Engineer: The only tryptophan in the translation initiation factor eIF1 from Neoptera sits on a helix, in the site this nanobody is modelled against.

The target is: MSIQNLNTFDPFADAIKGSDDDVQDGLVHIRIQQRNGRKTLTTVQGLSSEYDLKKIVRACKKEFACNGTVIEHPEYGEVLQLQGDQRENICQWLTKSGLAKPDQLKVHGF

The starting binder is: QVQLQESGGGLVQPGGSLRLSCAASGFSVSTNNMSWVRQAPGEGREWVSSIIAVIDQTYYADSVKGRFTIARDNVKNTLYLLMDSLKSDDTAVYYCARSKYPYGDDYSSWGQGTQVTVSS

In silico complex, binder last:
Amino acid sequence: MSIQNLNTFDPFADAIKGSDDDVQDGLVHIRIQQRNGRKTLTTVQGLSSEYDLKKIVRACKKEFACNGTVIEHPEYGEVLQLQGDQRENICQWLTKSGLAKPDQLKVHGF
Amino acid sequence: QVQLQESGGGLVQPGGSLRLSCAASGFSVSTNNMSWVRQAPGEGREWVSSIIAVIDQTYYADSVKGRFTIARDNVKNTLYLLMDSLKSDDTAVYYCARSKYPYGDDYSSWGQGTQVTVSS
Repeated sequence: MSIQNLNTFDPFADAIKGSDDDVQDGLVHIRIQQRNGRKTLTTVQGLSSEYDLKKIVRACKKEFACNGTVIEHPEYGEVLQLQGDQRENICQWLTKSGLAKPDQLKVHGF
Repeated sequence: QVQLQESGGGLVQPGGSLRLSCAASGFSVSTNNMSWVRQAPGEGREWVSSIIAVIDQTYYADSVKGRFTIARDNVKNTLYLLMDSLKSDDTAVYYCARSKYPYGDDYSSWGQGTQVTVSS
């Protein structure tokens, strides 16, 4: 069980603050959010805007047997949100499916 | 053994239509990303269209968007390219390919191609 206050938490803050990553277009950021007394969440940000994210979420829900949705972030737009720690599953699935190259994936977290 | 065989090319007048077929064996078009690529005489290969298998989503080069349609028949294990409003610039050998990525040049398998000639 992870103890964090998620009401004001921005799970993207440590990856997006104008670092050298700003010049590497096309990176797919995979983050985990553990909340006190709540389910772990995995977020996926940076998939190509040409992909239909609702179709991707639907496929992930079937493949990983988990809940999922597309959320809106004020700065980054549409982001996939999956229930549970899906970091390994989503990395393998994205590369196997051809939706991201292995060197485009950046996994964040503890 | 992986094989791809294109057919359906031919001579057509400007404004005409053709349907190209690509029969696949040794793998399923339902689970593999597929592309059409063309090569005009004396030119390099040009990506035309792709389909991403896992989300069943299609993509097109700007030069053919609105005129060409990529489709597949999972029962017949066949990829199609429906070409409408053909122009002389569409004259090329057309190849189907199994692709790792929808836009890249990372193709794992190729057919032998079918000639499309658009002339008045």

Analyst: The structures are computed, and every effect on binding is an estimate drawn from them, untested by experiment. Numbering is sequential along each chain and follows no antibody scheme.

Engineer: In the binder's CDR2, Y59 lies against target E50 and Y51 and hydrogen-bonds to the E50 backbone. What does Y59W do?

Analyst: The mutant ranks about level with the parent, the best design so far, so Y59 stays. Tryptophan touches both residues without the hydrogen bond, and its larger ring may offset that loss.

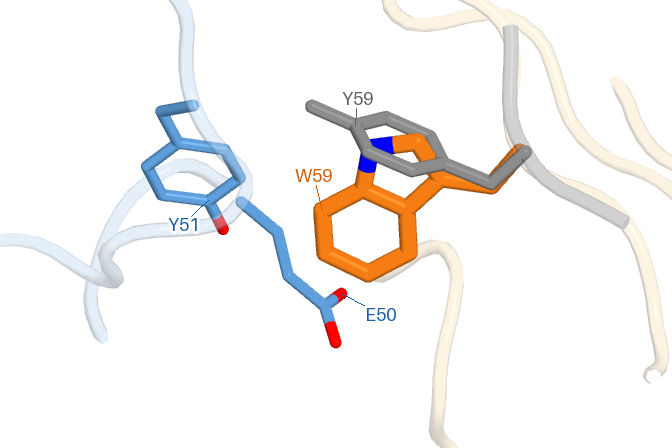
Y59W beside target E50 and Y51, with the old side chain gray, the new one orange and target residues blue. In every panel, a dashed line is a polar contact in that particular model; the text goes by what most predictions agree on, which may be fewer bonds.

Engineer: Binder Q57 hydrogen-bonds to the target backbone at E50 and D52. How does Q57M fare?

Analyst: Predicted affinity decreases, and the edit is dropped. The mutant cannot be placed reliably, but methionine's inability to donate those bonds is a plausible cause.

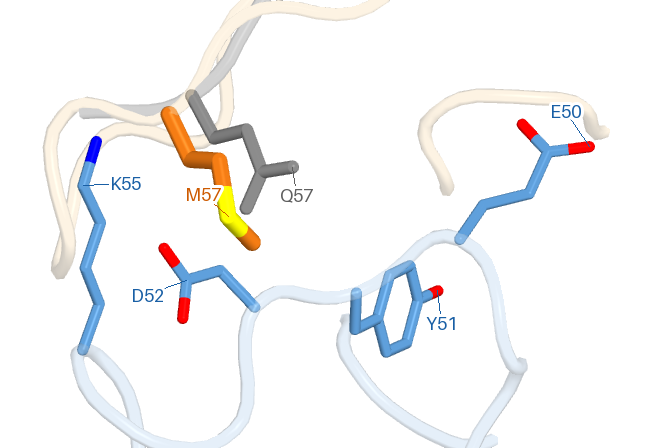
Q57M with target E50, Y51, D52 and K55.

Engineer: V54, also in CDR2, touches the target's W93 and S97. What about V54Y?

Analyst: The ranking hardly moves, so valine remains. Tyrosine also reaches target K96, and the backbone of binder D56 bonds to target K55, with no evident benefit.

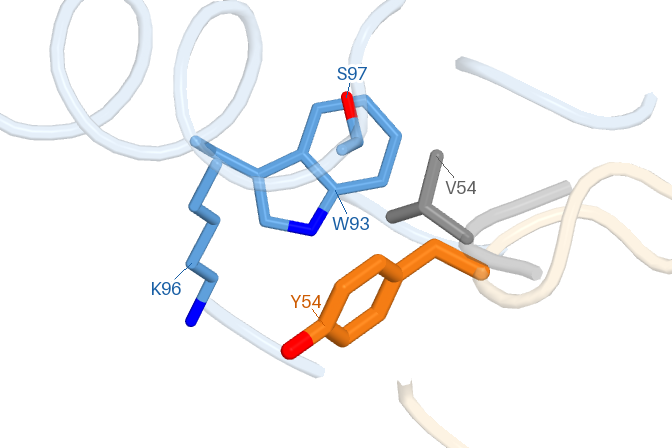
V54Y near target W93, K96 and S97, with the old binder laid onto the new pose.

Engineer: In CDR3, P102 rests against target Y51. What happens with P102R?

Analyst: The modelled interface improves, and this mutant becomes the parent. Arginine keeps the Y51 contact and forms a salt bridge with target E50. That charge pairing probably outweighs binder I52 losing touch with target Y51 and L99.

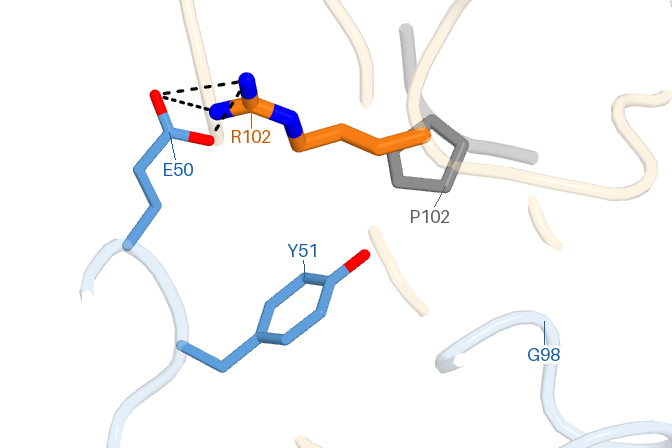
P102R with target E50, Y51 and G98.

Engineer: I55 in CDR2 leans on K55 and I56 of a target helix. And I55T?

Analyst: It ranks worse, so isoleucine stays. Threonine touches both residues and adds a backbone hydrogen bond, but the binder shifts, and its V54 and R102 lose some packing. A smaller, more polar side chain may fit this surface poorly.

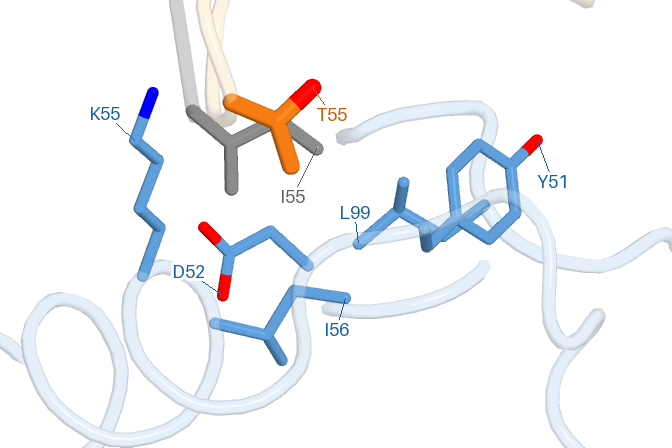
I55T among target Y51, D52, K55, I56 and L99.

Engineer: Y103 in CDR3 hydrogen-bonds to target E50. What comes of Y103R?

Analyst: Predicted affinity increases, and the edit joins P102R in the parent. Arginine forms a salt bridge with E50 and meets target S19 and V23. The binder repositions, bringing framework residues R45, E46 and W47 against target K17, partly through backbone hydrogen bonds. Both the charge and the wider interface may help.

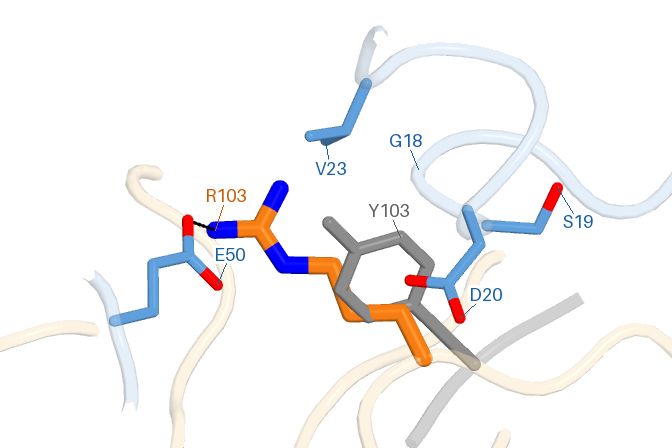
Y103R near target S19, V23 and E50, with the old binder laid onto the new pose.

Engineer: CDR1's N33 hydrogen-bonds to the backbone of target S97. How does N33L compare?

Analyst: It ranks far worse and is discarded. Leucine touches target G98, the binder moves, and the framework leaves target K17. The side chain is similar in size but nonpolar, which suggests the hydrogen bond matters.

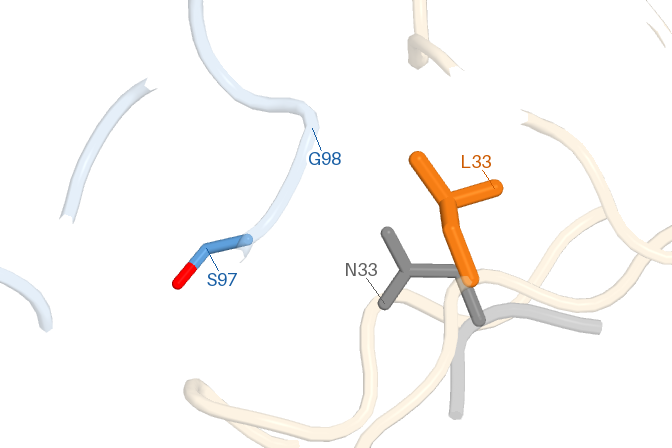
N33L beside target S97 and G98.

Engineer: Binder R103 pairs with target E50 and touches S19 and V23. What does R103I give?

Analyst: The modelled interface deteriorates, so arginine is retained. Isoleucine finds no lasting partner, and the framework contacts with target K17 vanish as the pose changes. It probably lacks the necessary reach and polarity.

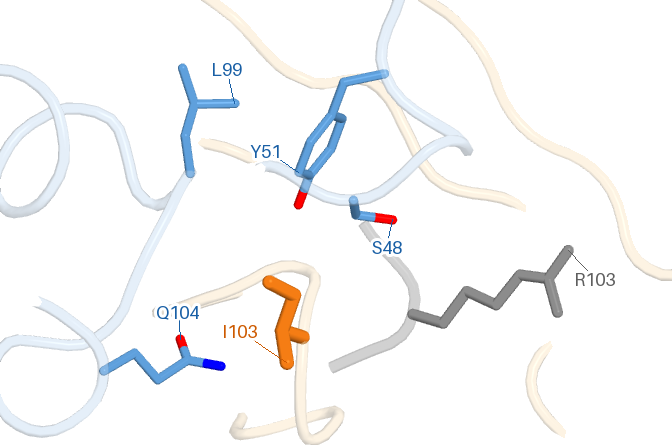
R103I with target S48, Y51, L99 and Q104, the old binder laid onto the new pose.

Engineer: D106 in CDR3 has no consistent contact with the target. What about D106G?

Analyst: This mutant ranks better and is the new parent. Glycine has no steady partner either, but binder W47 and Y107 gain contacts with target S19. The effect looks indirect, perhaps from a more flexible loop or less negative charge near an acidic target stretch.

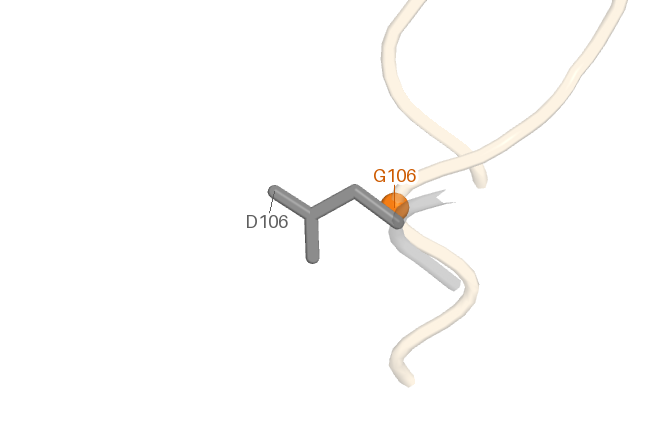
D106G, with no target residue close enough to be drawn.

Engineer: Binder R102 now forms salt bridges with target D25 and E50 and hydrogen bonds with S48 and Y51. What follows from R102D?

Analyst: Predicted affinity decreases sharply, and the parent stands. Aspartate puts a negative charge beside E50, the binder shifts, and its framework loses backbone bonds to target K17. Repulsion replacing attraction is the likely reason.

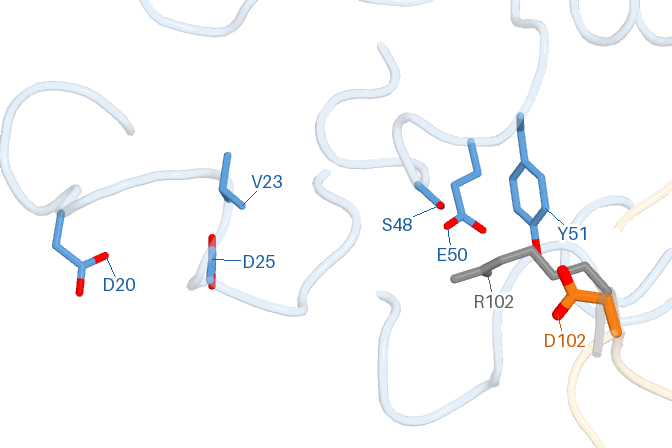
R102D with target D25, S48, E50 and Y51.

Engineer: Binder I55 still sits against target K55 and I56. How does I55N do?

Analyst: It ranks far worse and is set aside. No dependable pose emerges, so contacts cannot explain it. Taken with threonine, though, it suggests a preference for hydrophobic bulk here.

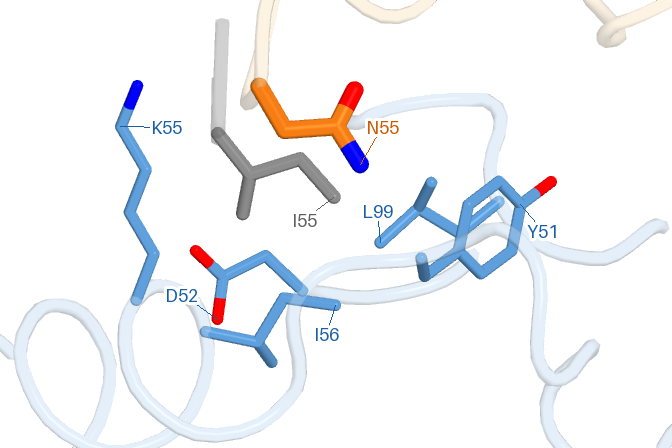
I55N among target Y51, D52, K55, I56 and L99.

Engineer: In this parent, R103 hydrogen-bonds along target G18, S19 and D20 and touches V23. What is the effect of R103L?

Analyst: The modelled interface deteriorates badly, leaving the parent in place. Leucine makes no stable contact, and binder W47 and Y107 lose their interactions with target S19. Arginine seems to help organize this whole patch.

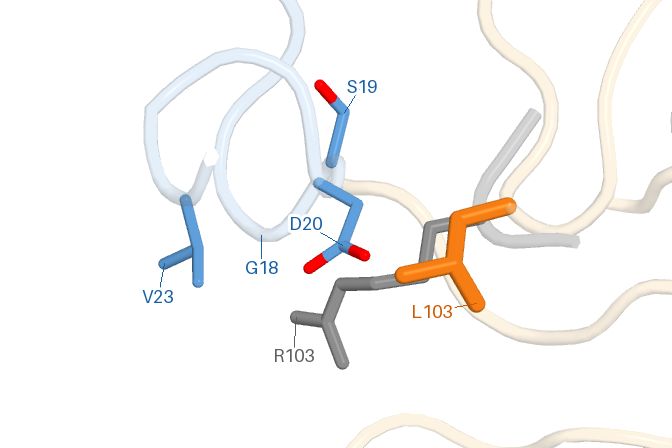
R103L beside target G18, S19, D20 and V23.

Engineer: D105 in CDR3 touches target D20 and bonds through its backbone to S19. And D105R?

Analyst: Predicted affinity is essentially unchanged, so aspartate stays. Arginine keeps the backbone bond and gains a salt bridge with D20, but lies near positively charged target K101. The attraction and repulsion may cancel.

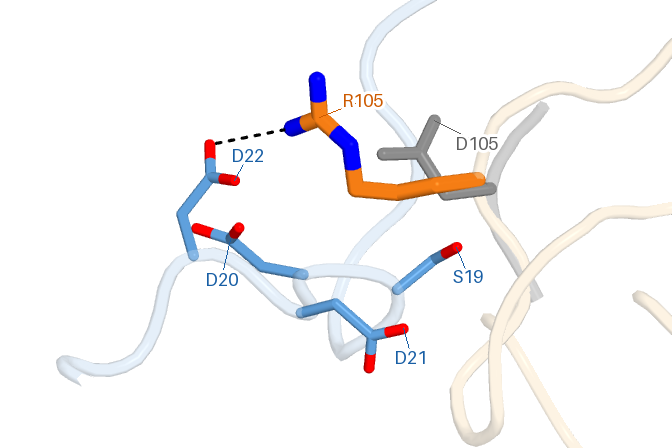
D105R with target S19, D20, D21 and D22.

Engineer: What about R103S, at the binder arginine lying along target G18 to D20?

Analyst: It ranks far worse and is not kept. Serine has no steady hold on the target, the pose moves, and binder R102 loses its hydrogen bonds to target S48 and Y51. Polarity without length or charge appears insufficient.

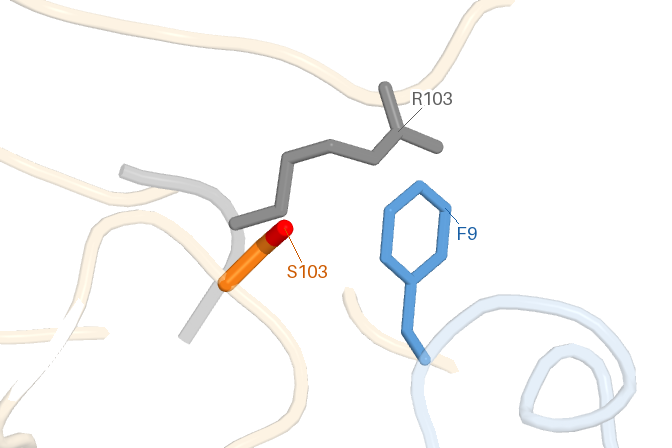
R103S with target F9, the old binder laid onto the new pose.

Engineer: Binder N33 retains its bond to the target S97 backbone. What does N33A do?

Analyst: There is a large decrease in predicted affinity, so asparagine remains. Alanine only grazes S97, and binder K100 loses its bonds to the backbone of target T95 and K96. As with leucine, the missing polar amide is the likely cause.

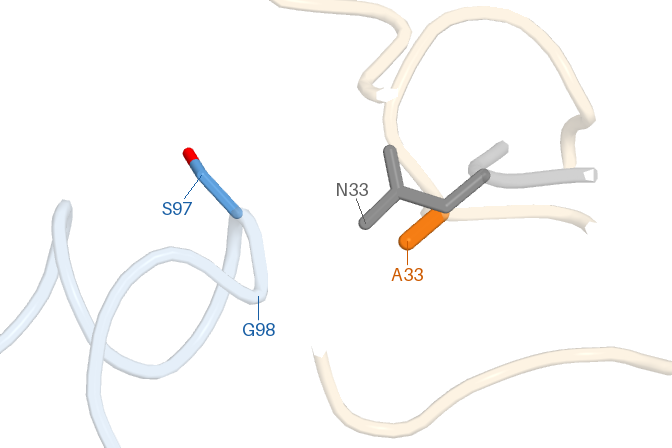
N33A beside target S97 and G98.

Engineer: R103G removes the binder side chain that reaches target G18 and V23. How does it rank?

Analyst: Far worse, and the parent is unchanged. Glycine makes no lasting contact, and the shifted framework loses interactions with target I16 and K17. Flexibility apparently cannot replace arginine's contacts.

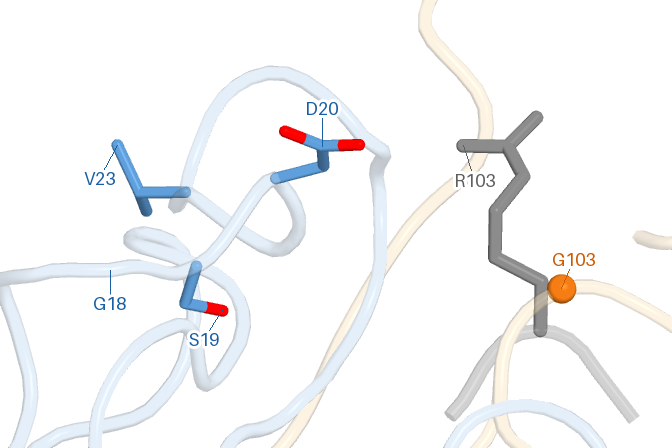
R103G with target G18, S19, D20 and V23.

Engineer: Y107 in CDR3 lies against target I16 and hydrogen-bonds to S19. What happens with Y107G?

Analyst: The modelled interface deteriorates, so tyrosine stays. Glycine makes neither contact, binder W47 leaves S19, and binder R45 trades target I16 for P11. The ring and its hydroxyl probably help hold this target loop.

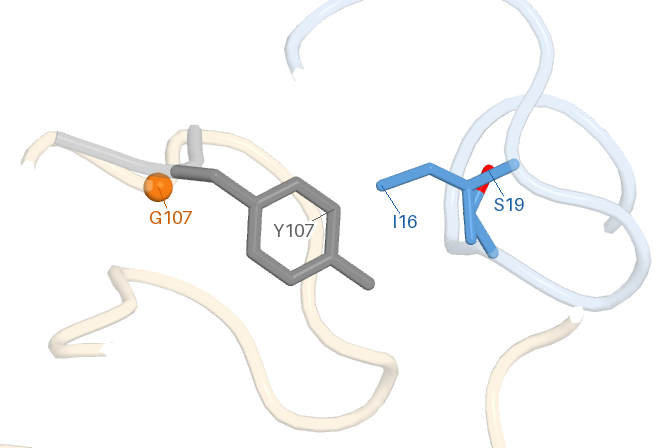
Y107G beside target I16 and S19.

Engineer: Which design is best overall?

Analyst: The one carrying P102R, Y103R and D106G. It ranks far better than the start, and its interface is predicted with confidence.

Its sequence is: QVQLQESGGGLVQPGGSLRLSCAASGFSVSTNNMSWVRQAPGEGREWVSSIIAVIDQTYYADSVKGRFTIARDNVKNTLYLLMDSLKSDDTAVYYCARSKYRRGDGYSSWGQGTQVTVSS

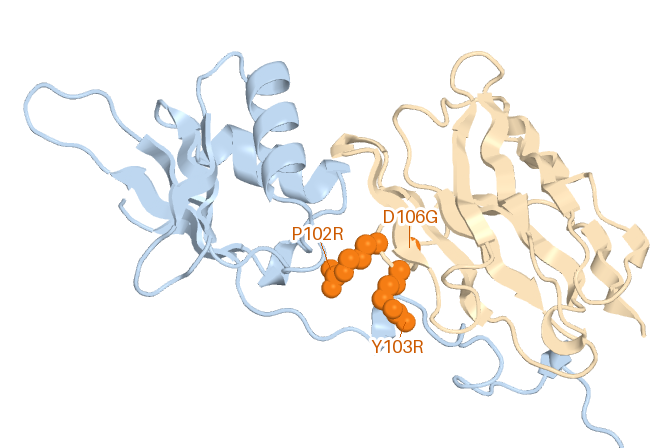
The whole final complex, with the target pale blue, the binder pale orange and side chains that differ from the start as orange spheres.

Engineer: What does this target want from a binder?

Analyst: The predictions favor arginine at binder position 102, facing target D25 and E50, and at 103, along the target's G18 to V23 stretch. They favor glycine at binder 106 and tyrosine at 107, with framework R45 to W47 lying along target I16 to S19. Elsewhere they prefer the amides of binder N33 and Q57, which bond to target backbone, and hydrophobic I55 against the helix. Binder positions 54, 59 and 105 each tolerate the one larger side chain tried, without gain.

They argue against negative charge at binder 102, shorter uncharged residues at 103, small polar ones at 55, nonpolar replacements at 33 or 57, and removing the ring at 107.